Side-chain replacements in a minibinder against MyD88

The surface covered on the target, myeloid differentiation primary response protein MyD88, was a mostly helical face made from the N-terminus and the C-terminal helices of this construct. It mixed exposed hydrophobic side chains with acidic ones and ended in a histidine tail that looks like a purification tag. The 65-residue binder lay across it with its second and third helices. Every structure and binding outcome here was computed, and none came from experiment.

Target sequence: MLPLAALNMRVRRRLSLFLNVRTQVAADWTALAEEMDFEYLEIRQLETQADPTGRLLDAWQGRPGASVGRLLELLTKLGRDDVLLELGPSIEEDCQKYIAAALEHHHHHH

Starting binder: MRRFRRRRRSRHSRRRRRPRGRKRHGYKKRVKRILKLDKLMEELDELPPDELEEILEKLLRFLRS

Backbone model:
């Protein structure tokens, strides 16, 4: 799986810019947290943070099933195609770099 | 926390379901590629090191195509 650590900080910061904004018409980080199976009180704790999307992703990456692919599935499910449109190329680039680094690591096991 | 931000909805509804693609179609294909790569990476944890290297090289080429 592609771990969330594959995403560079510029992508993660831009995710926060998109998802920290609270609206009544677009799903935000709280809807995402619900899909990630966070409990209500956990979500309220995250709400106290300056960057709740960033803290959500930090907390999620330690859980089973957390991955870049799952994140994209959830964003699609939530109707956040705007995020996928804007960040897709940067996410793909980060995944390519992660795979290249994995190949280099494997090479050193000769 | 007022509702003042609608999702950008086209004023001209006749353009929304346009034919095959351009940028909008392309981003969906990119997402599907990343989803497939994520599933493939999940399956690779059990492979021998030489098979892992081959599959990782295939994944990299797949992403660049």
């Amino acid at each position: 799986m592609l771990p969330l650590a594959a995403l560079n900080m510029r992508v993660r910061r831009r995710l926060s810019l998109f998802l920290n904004v609270r609206t009544q018409v677009a799903a935000d980080w709280t809807a995402l947290a619900e899909e990630m199976d966070f409990e209500y009180l956990e979500i309220r704790q995250l709400e106290t943070q300056a960057d709740p999307t960033g803290r959500l992703l930090d907390a999620w990456q330690g859980r089973p099933g957390a991955s870049v692919g799952r994140l994209l599935e959830l964003l699609t499910k939530l109707g956040r195609d705007d995020v996928l449109l804007e960040l897709g190329p940067s996410i793909e680039e980060d995944c390519q770099k992660y795979i290249a680094a994995a190949l280099e690591h494997h090479h050193h096991h000769h | 926390m007022r509702r003042f931000r609608r999702r950008r909805r086209s004023r001209h509804s006749r353009r929304r379901r346009r034919p095959r693609g351009r940028k909008r179609h392309g981003y969906k294909k990119r997402v599907k590629r990343i989803l497939k790569l994520d599933k493939l990476m999940e399956e690779l944890d059990e492979l021998p090191p030489d098979e892992l290297e081959e599959i990782l090289e295939k994944l990299l080429r797949f992403l660049r195509s």

Each trial was made on the running best, which at first was the starting binder. All replacements were in the binder.

Trial 1 was R3K+I34K+M41V. Arg3 had no lasting contact, Ile34 in helix 2 lay against the target's Leu72, Ile91 and Glu92, and Met41 met the target's Met1 and Leu2, with a main-chain hydrogen bond to Met1. Predicted affinity fell sharply, and the variant could not be placed reliably. A charge among hydrophobic residues at 34 and a shorter side chain at 41 were both plausible causes, but the trial did not separate them.

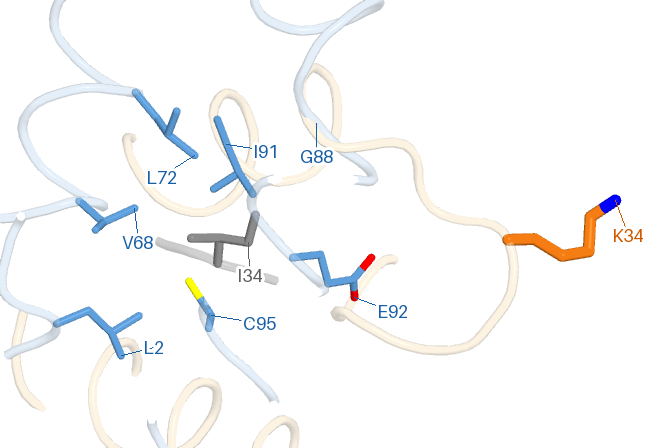
I34K laid onto the earlier pose near the target's Leu72, Ile91 and Glu92, with the old side chain gray, the new one orange and target residues blue. These views use one predicted model apiece and draw its polar contacts as dashes; a bond that most other predictions lack is treated as absent in the text.

In trial 2, R33H replaced a helix 2 arginine that formed a salt bridge with the target's Glu92. Predicted affinity fell, and again no dependable pose emerged. Histidine is shorter and mostly uncharged, so it probably could not maintain that pairing.

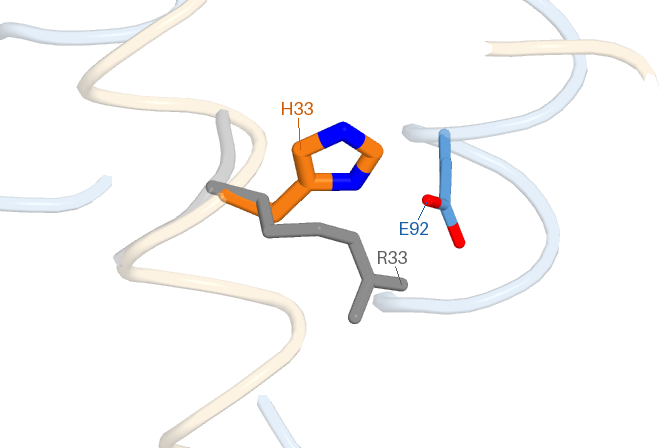
R33H beside the target's Glu92.

Trial 3 tested E57W in helix 3, where the glutamate rested on the target's Leu103. Predicted affinity held level. The tryptophan found no consistent partner, suggesting that the old contact was worth little.

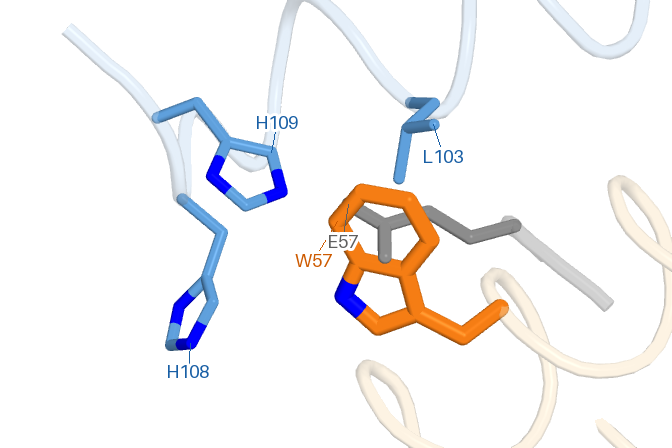
E57W with the target's Leu103, His108 and His109.

Trial 4, R3L, returned to the loop arginine that made no regular contact. The predicted affinity was essentially unchanged. Leucine also stayed off the target, and this tolerance made R3K an unlikely cause of the loss in trial 1.

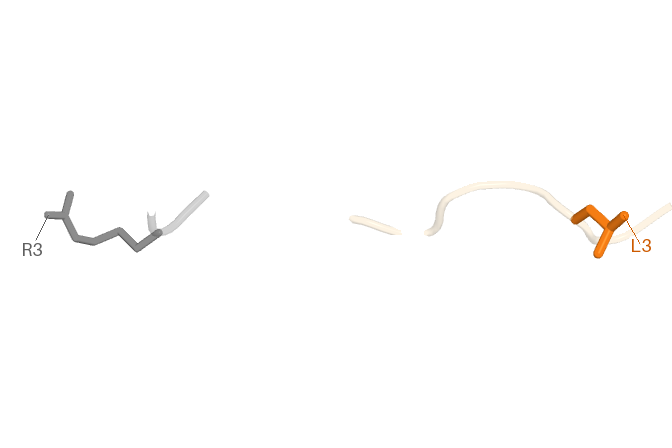
R3L, with the old binder laid onto the new pose and no target residue near enough to draw.

L63I followed in trial 5. Leu63, late in helix 3, touched the target's Gln96 and Ile99 and hydrogen-bonded to Gln96 through its backbone. There was no real change in predicted affinity. Isoleucine kept the packing without the hydrogen bond, which therefore seemed dispensable.

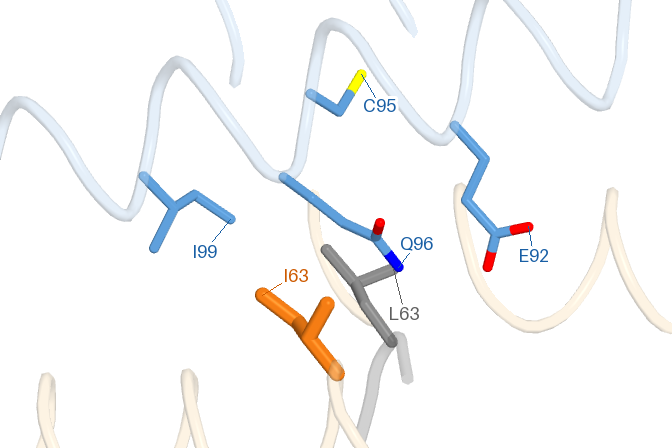
L63I near the target's Gln96 and Ile99.

Trial 6 made L59V at a helix 3 leucine that only grazed the target's Ile99. Predicted affinity stayed about where it was. Valine settled against Ile99, so either aliphatic side chain appeared adequate.

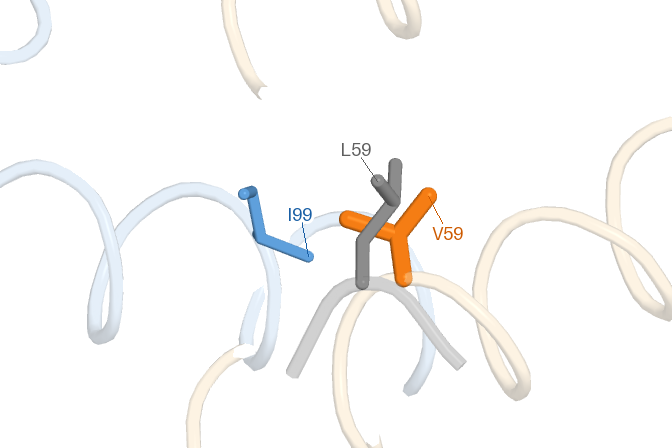
L59V next to the target's Ile99.

Trial 7 combined M41F+E53V. Met41 sat against the target's Met1 and Leu2, and Glu53 in helix 3 against its His106. The pair lowered predicted affinity. Phe41 reached further, to Tyr98 and Ile99, but lost the main-chain hydrogen bond to Met1, while Val53 touched Leu103 as well as His106. The rigid ring may have fitted less well than methionine despite its extra contacts, although neither replacement was tested alone.

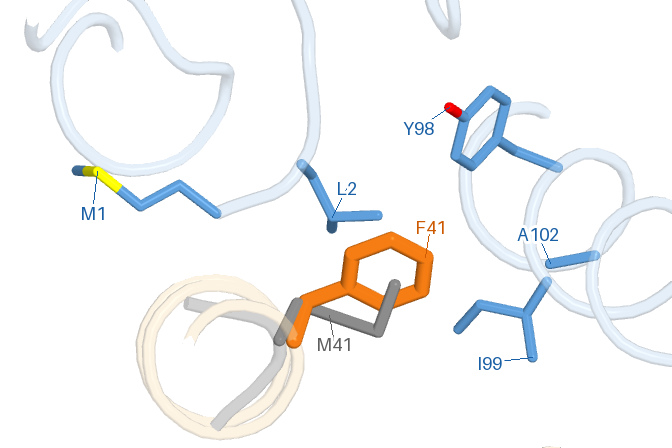
M41F among the target's Met1, Leu2, Tyr98 and Ile99.

In trial 8, R6F+D50Y changed a residue in helix 1 and one in the loop before helix 3, neither in regular contact with the target. Predicted affinity neither rose nor fell appreciably. Both rings remained outside the interface, with nothing on the target to bury against.

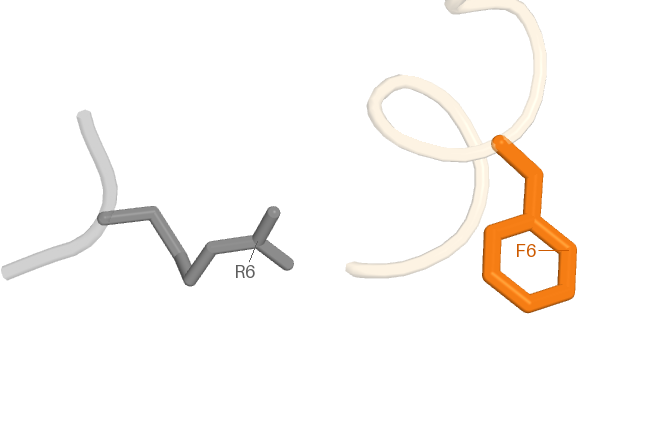
R6F, with the old binder laid onto the new pose and no target residue within drawing range.

Trial 9 was R24H+L52Q. Arg24, early in helix 2, had no stable partner, and Leu52 in helix 3 just brushed the target's His106. Predicted affinity rose, and this variant became the running best. His24 lightly touched the target's Leu85, and Gln52 was as marginal against His106 as leucine had been. Such faint contacts did not explain the gain or show which replacement produced it.

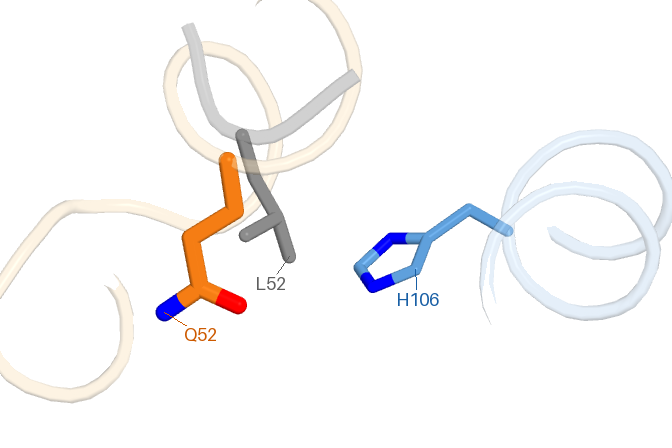
L52Q beside the target's His106.

Trial 10 introduced E53A. In the new running best, Glu53 lay against the target's Leu103, His106 and His107 and hydrogen-bonded to His107. The change left predicted affinity much the same. Alanine retained only the His106 contact, so the glutamate's other interactions apparently added little. That also pointed tentatively to M41F as the liability in trial 7.

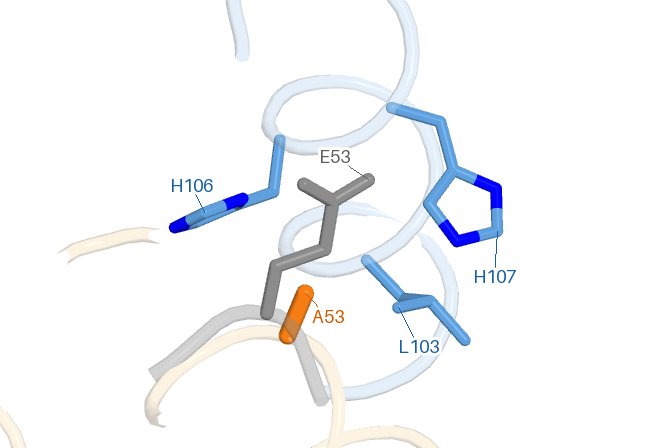
E53A with the target's Leu103, His106 and His107.

Trial 11, L35K+E42N, altered helix 2 where Leu35 covered the target's Gly69 and Glu73, and Glu42 leaned on its Met1. Predicted affinity dropped. The new residues kept the same partners, but the binder's Asp38 lost its packing against Met1. Lysine formed no salt bridge with Glu73 and may have been a poorer cover for the glycine, though its effect could not be separated from that of E42N.

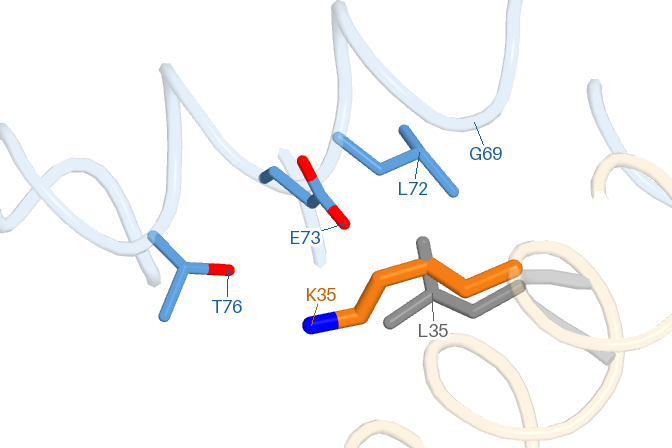
L35K near the target's Gly69 and Glu73.

Trial 12 tried R30K. Arg30 in helix 2 stretched over the target's Gly88, Pro89 and Glu92 and formed a salt bridge with the glutamate. A fall in predicted affinity followed. Lysine preserved the salt bridge and the Pro89 contact but lost Gly88, and the binder's Asp38 came away from the target's Leu2. Charge alone was evidently not enough, and arginine's broad, flat guanidinium group probably covered this spot better.

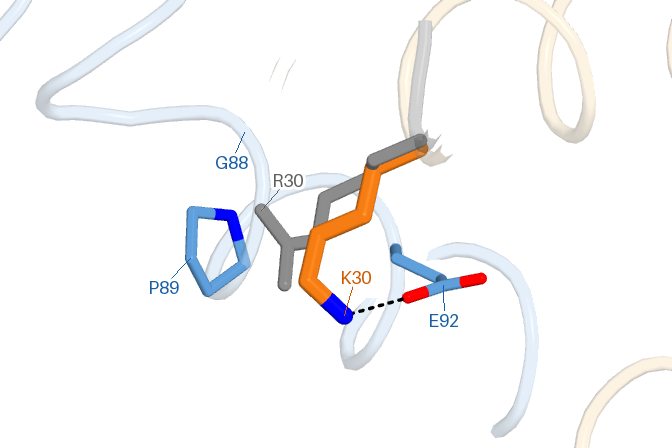
R30K with the target's Gly88, Pro89 and Glu92.

In trial 13, L60Y replaced a helix 3 leucine then resting on the target's Ala100 and Leu103. Predicted affinity went up, and the tyrosine was carried forward. It packed against Leu103 and hydrogen-bonded to that residue's backbone. The binder's Leu59 also reached Leu103, while its Glu53 let go of His106 and His107. Tyrosine probably suited this end of the target helix by offering both a hydrophobic face and a polar tip.

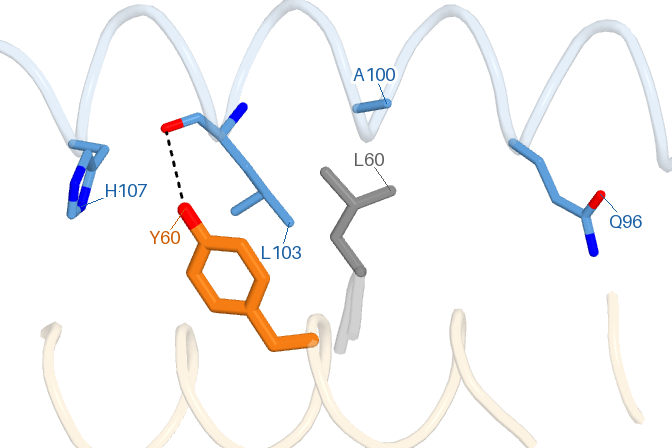
L60Y near the target's Ala100, Leu103 and His107.

Trial 14 was M41N+Q52K+L63Y. By then Met41 touched the target's Met1, Leu2 and Ile99, Gln52 hydrogen-bonded to His106, and Leu63 met Gln96, Ile99 and Ala100. Predicted affinity fell steeply. Asn41 kept only a glancing contact with Met1, Lys52 left the target, and Tyr63 shifted to Ile99 and Leu103. New hydrogen bonds from the binder's Asp38, Glu53 and Glu57 did not compensate. The lost hydrophobic packing at 41 was a likely contributor, but any of the replacements could have mattered.

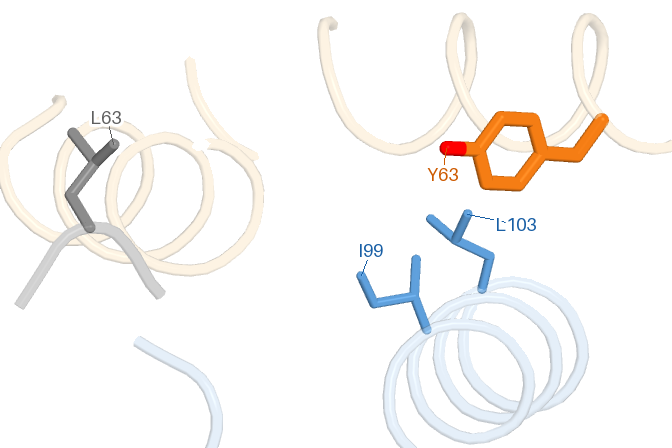
L63Y by the target's Ile99 and Leu103, with the old binder laid onto the new pose.

Trial 15 paired E42P+E53D. Glu42 lay against the target's Met1, while Glu53 no longer had a regular contact. Predicted affinity declined. Pro42 scarcely reached Met1, and Asp53 hydrogen-bonded to His106 and His110. Other contacts rearranged, with the binder's Met41 trading Ile99 for Tyr98, its Asp38 losing packing on Leu2 and its Leu59 leaving Leu103. Proline lacks the amide hydrogen that a helix needs and may have distorted helix 2, though it was not tested alone.

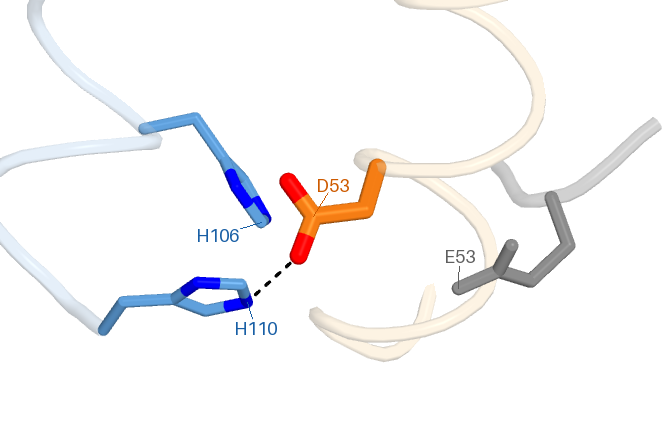
E53D by the target's His106 and His110, with the old binder laid onto the new pose.

Trial 16 made L56I in helix 3, where the leucine was touching the target's His106. Predicted affinity rose, giving a new running best. Isoleucine packed against Leu103 instead. Its different branching may have directed the same hydrophobic bulk toward a more suitable partner.

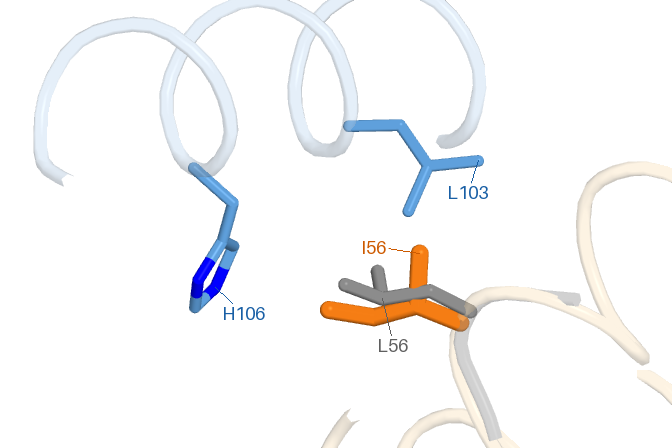
L56I with the target's Leu103 and His106.

Trial 17 was M41D, at the methionine that contacted the target's Met1, Leu2 and Ile99 and shared a main-chain hydrogen bond with Met1. The fall in predicted affinity was large, and no trustworthy pose was found. A short, charged side chain would be costly to bury in this hydrophobic cluster. This replacement isolated position 41 and fitted the earlier losses in variants carrying valine, phenylalanine or asparagine there.

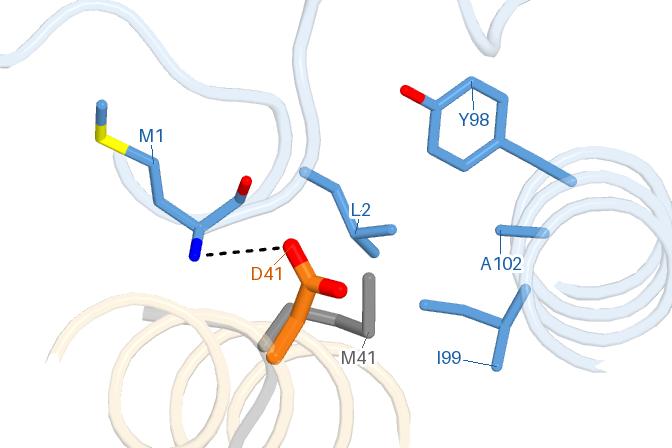
M41D among the target's Met1, Leu2, Tyr98 and Ile99.

Trial 18 brought together G26A+Y27M+L63M. In helix 2, Gly26 made no lasting contact, and Tyr27 lay on the target's Asp81, Leu84 and Leu85 with a hydrogen bond to Asp81. Leu63 touched Gln96, Ile99 and Ala100. Predicted affinity rose, and all three replacements were kept. Met27 held the same packing partners without the hydrogen bond, Met63 kept Gln96 and Ile99, and Ala26 stayed off the target. With no new partners at these positions, alanine may have steadied the helix or the flexible methionines may have fitted more snugly, but none could be credited individually.

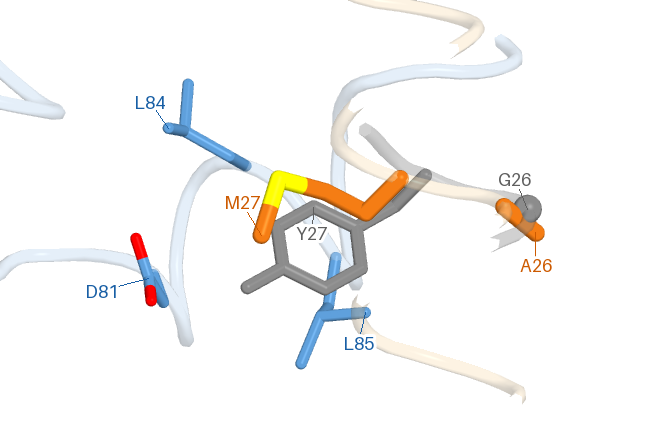
Y27M and G26A near the target's Asp81, Leu84 and Leu85.

Trial 19 tested E42I at the glutamate leaning on the target's Met1. Predicted affinity was about the same, so the running best stood. Isoleucine made the same contact, suggesting that the negative charge was unnecessary here.

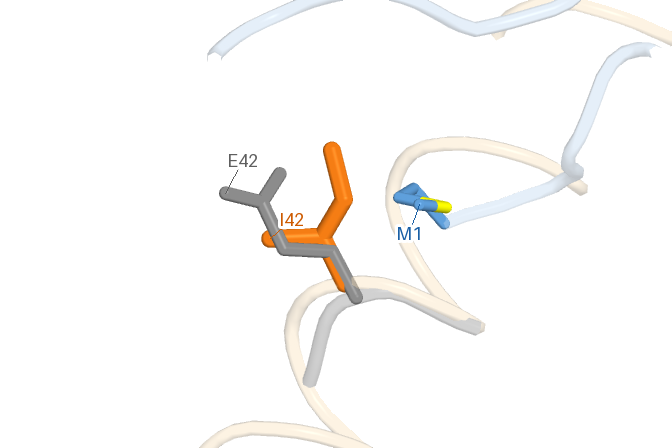
E42I beside the target's Met1.

The best design overall came from trial 18 and carried R24H+G26A+Y27M+L52Q+L56I+L60Y+L63M. Its predicted affinity was far above that of the starting binder, and its interface was modelled with confidence.

Final binder: MRRFRRRRRSRHSRRRRRPRGRKHHAMKKRVKRILKLDKLMEELDELPPDEQEEIIEKLYRFMRS

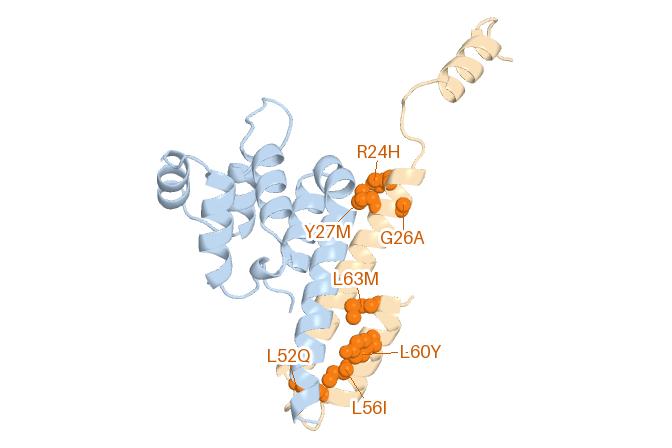
The final complex, with the target pale blue, the binder pale orange and side chains that differ from the start as orange spheres.

On helix 2, the predictions favored methionine at binder position 41, against the target's Met1, Leu2 and Ile99, and arginines at 30 and 33, both paired with Glu92. The binder's Met27, Val31, Ile34 and Leu35 supplied hydrophobic cover running from the target's Leu84 and Leu85 to its Leu72 and Gly69. The binder's His24 hydrogen-bonded to the target's Asp81 in the final model, and its Asp38 to Ser67 and the backbones of Leu2 and Gly69. Neither Val31 nor Asp38 was ever replaced, so their importance remained untested.

On helix 3, the predictions favored isoleucine at 56 and tyrosine at 60 against the target's Leu103, with medium-sized hydrophobic residues at 59 and 63 over Ile99. Added hydrogen bonds to the histidine tail did not reliably raise predicted affinity, and if that tail is a tag, contacts in and beside it may not carry over to the natural protein. Binder positions 3, 6, 50, 53 and 57 tolerated change, and 42 accepted isoleucine. The predictions argued most clearly against a charge at 41 and against giving up either arginine. With less certainty, since these came in combinations, they also disfavored other departures from Met41, lysine at 34 or 35, and proline at 42.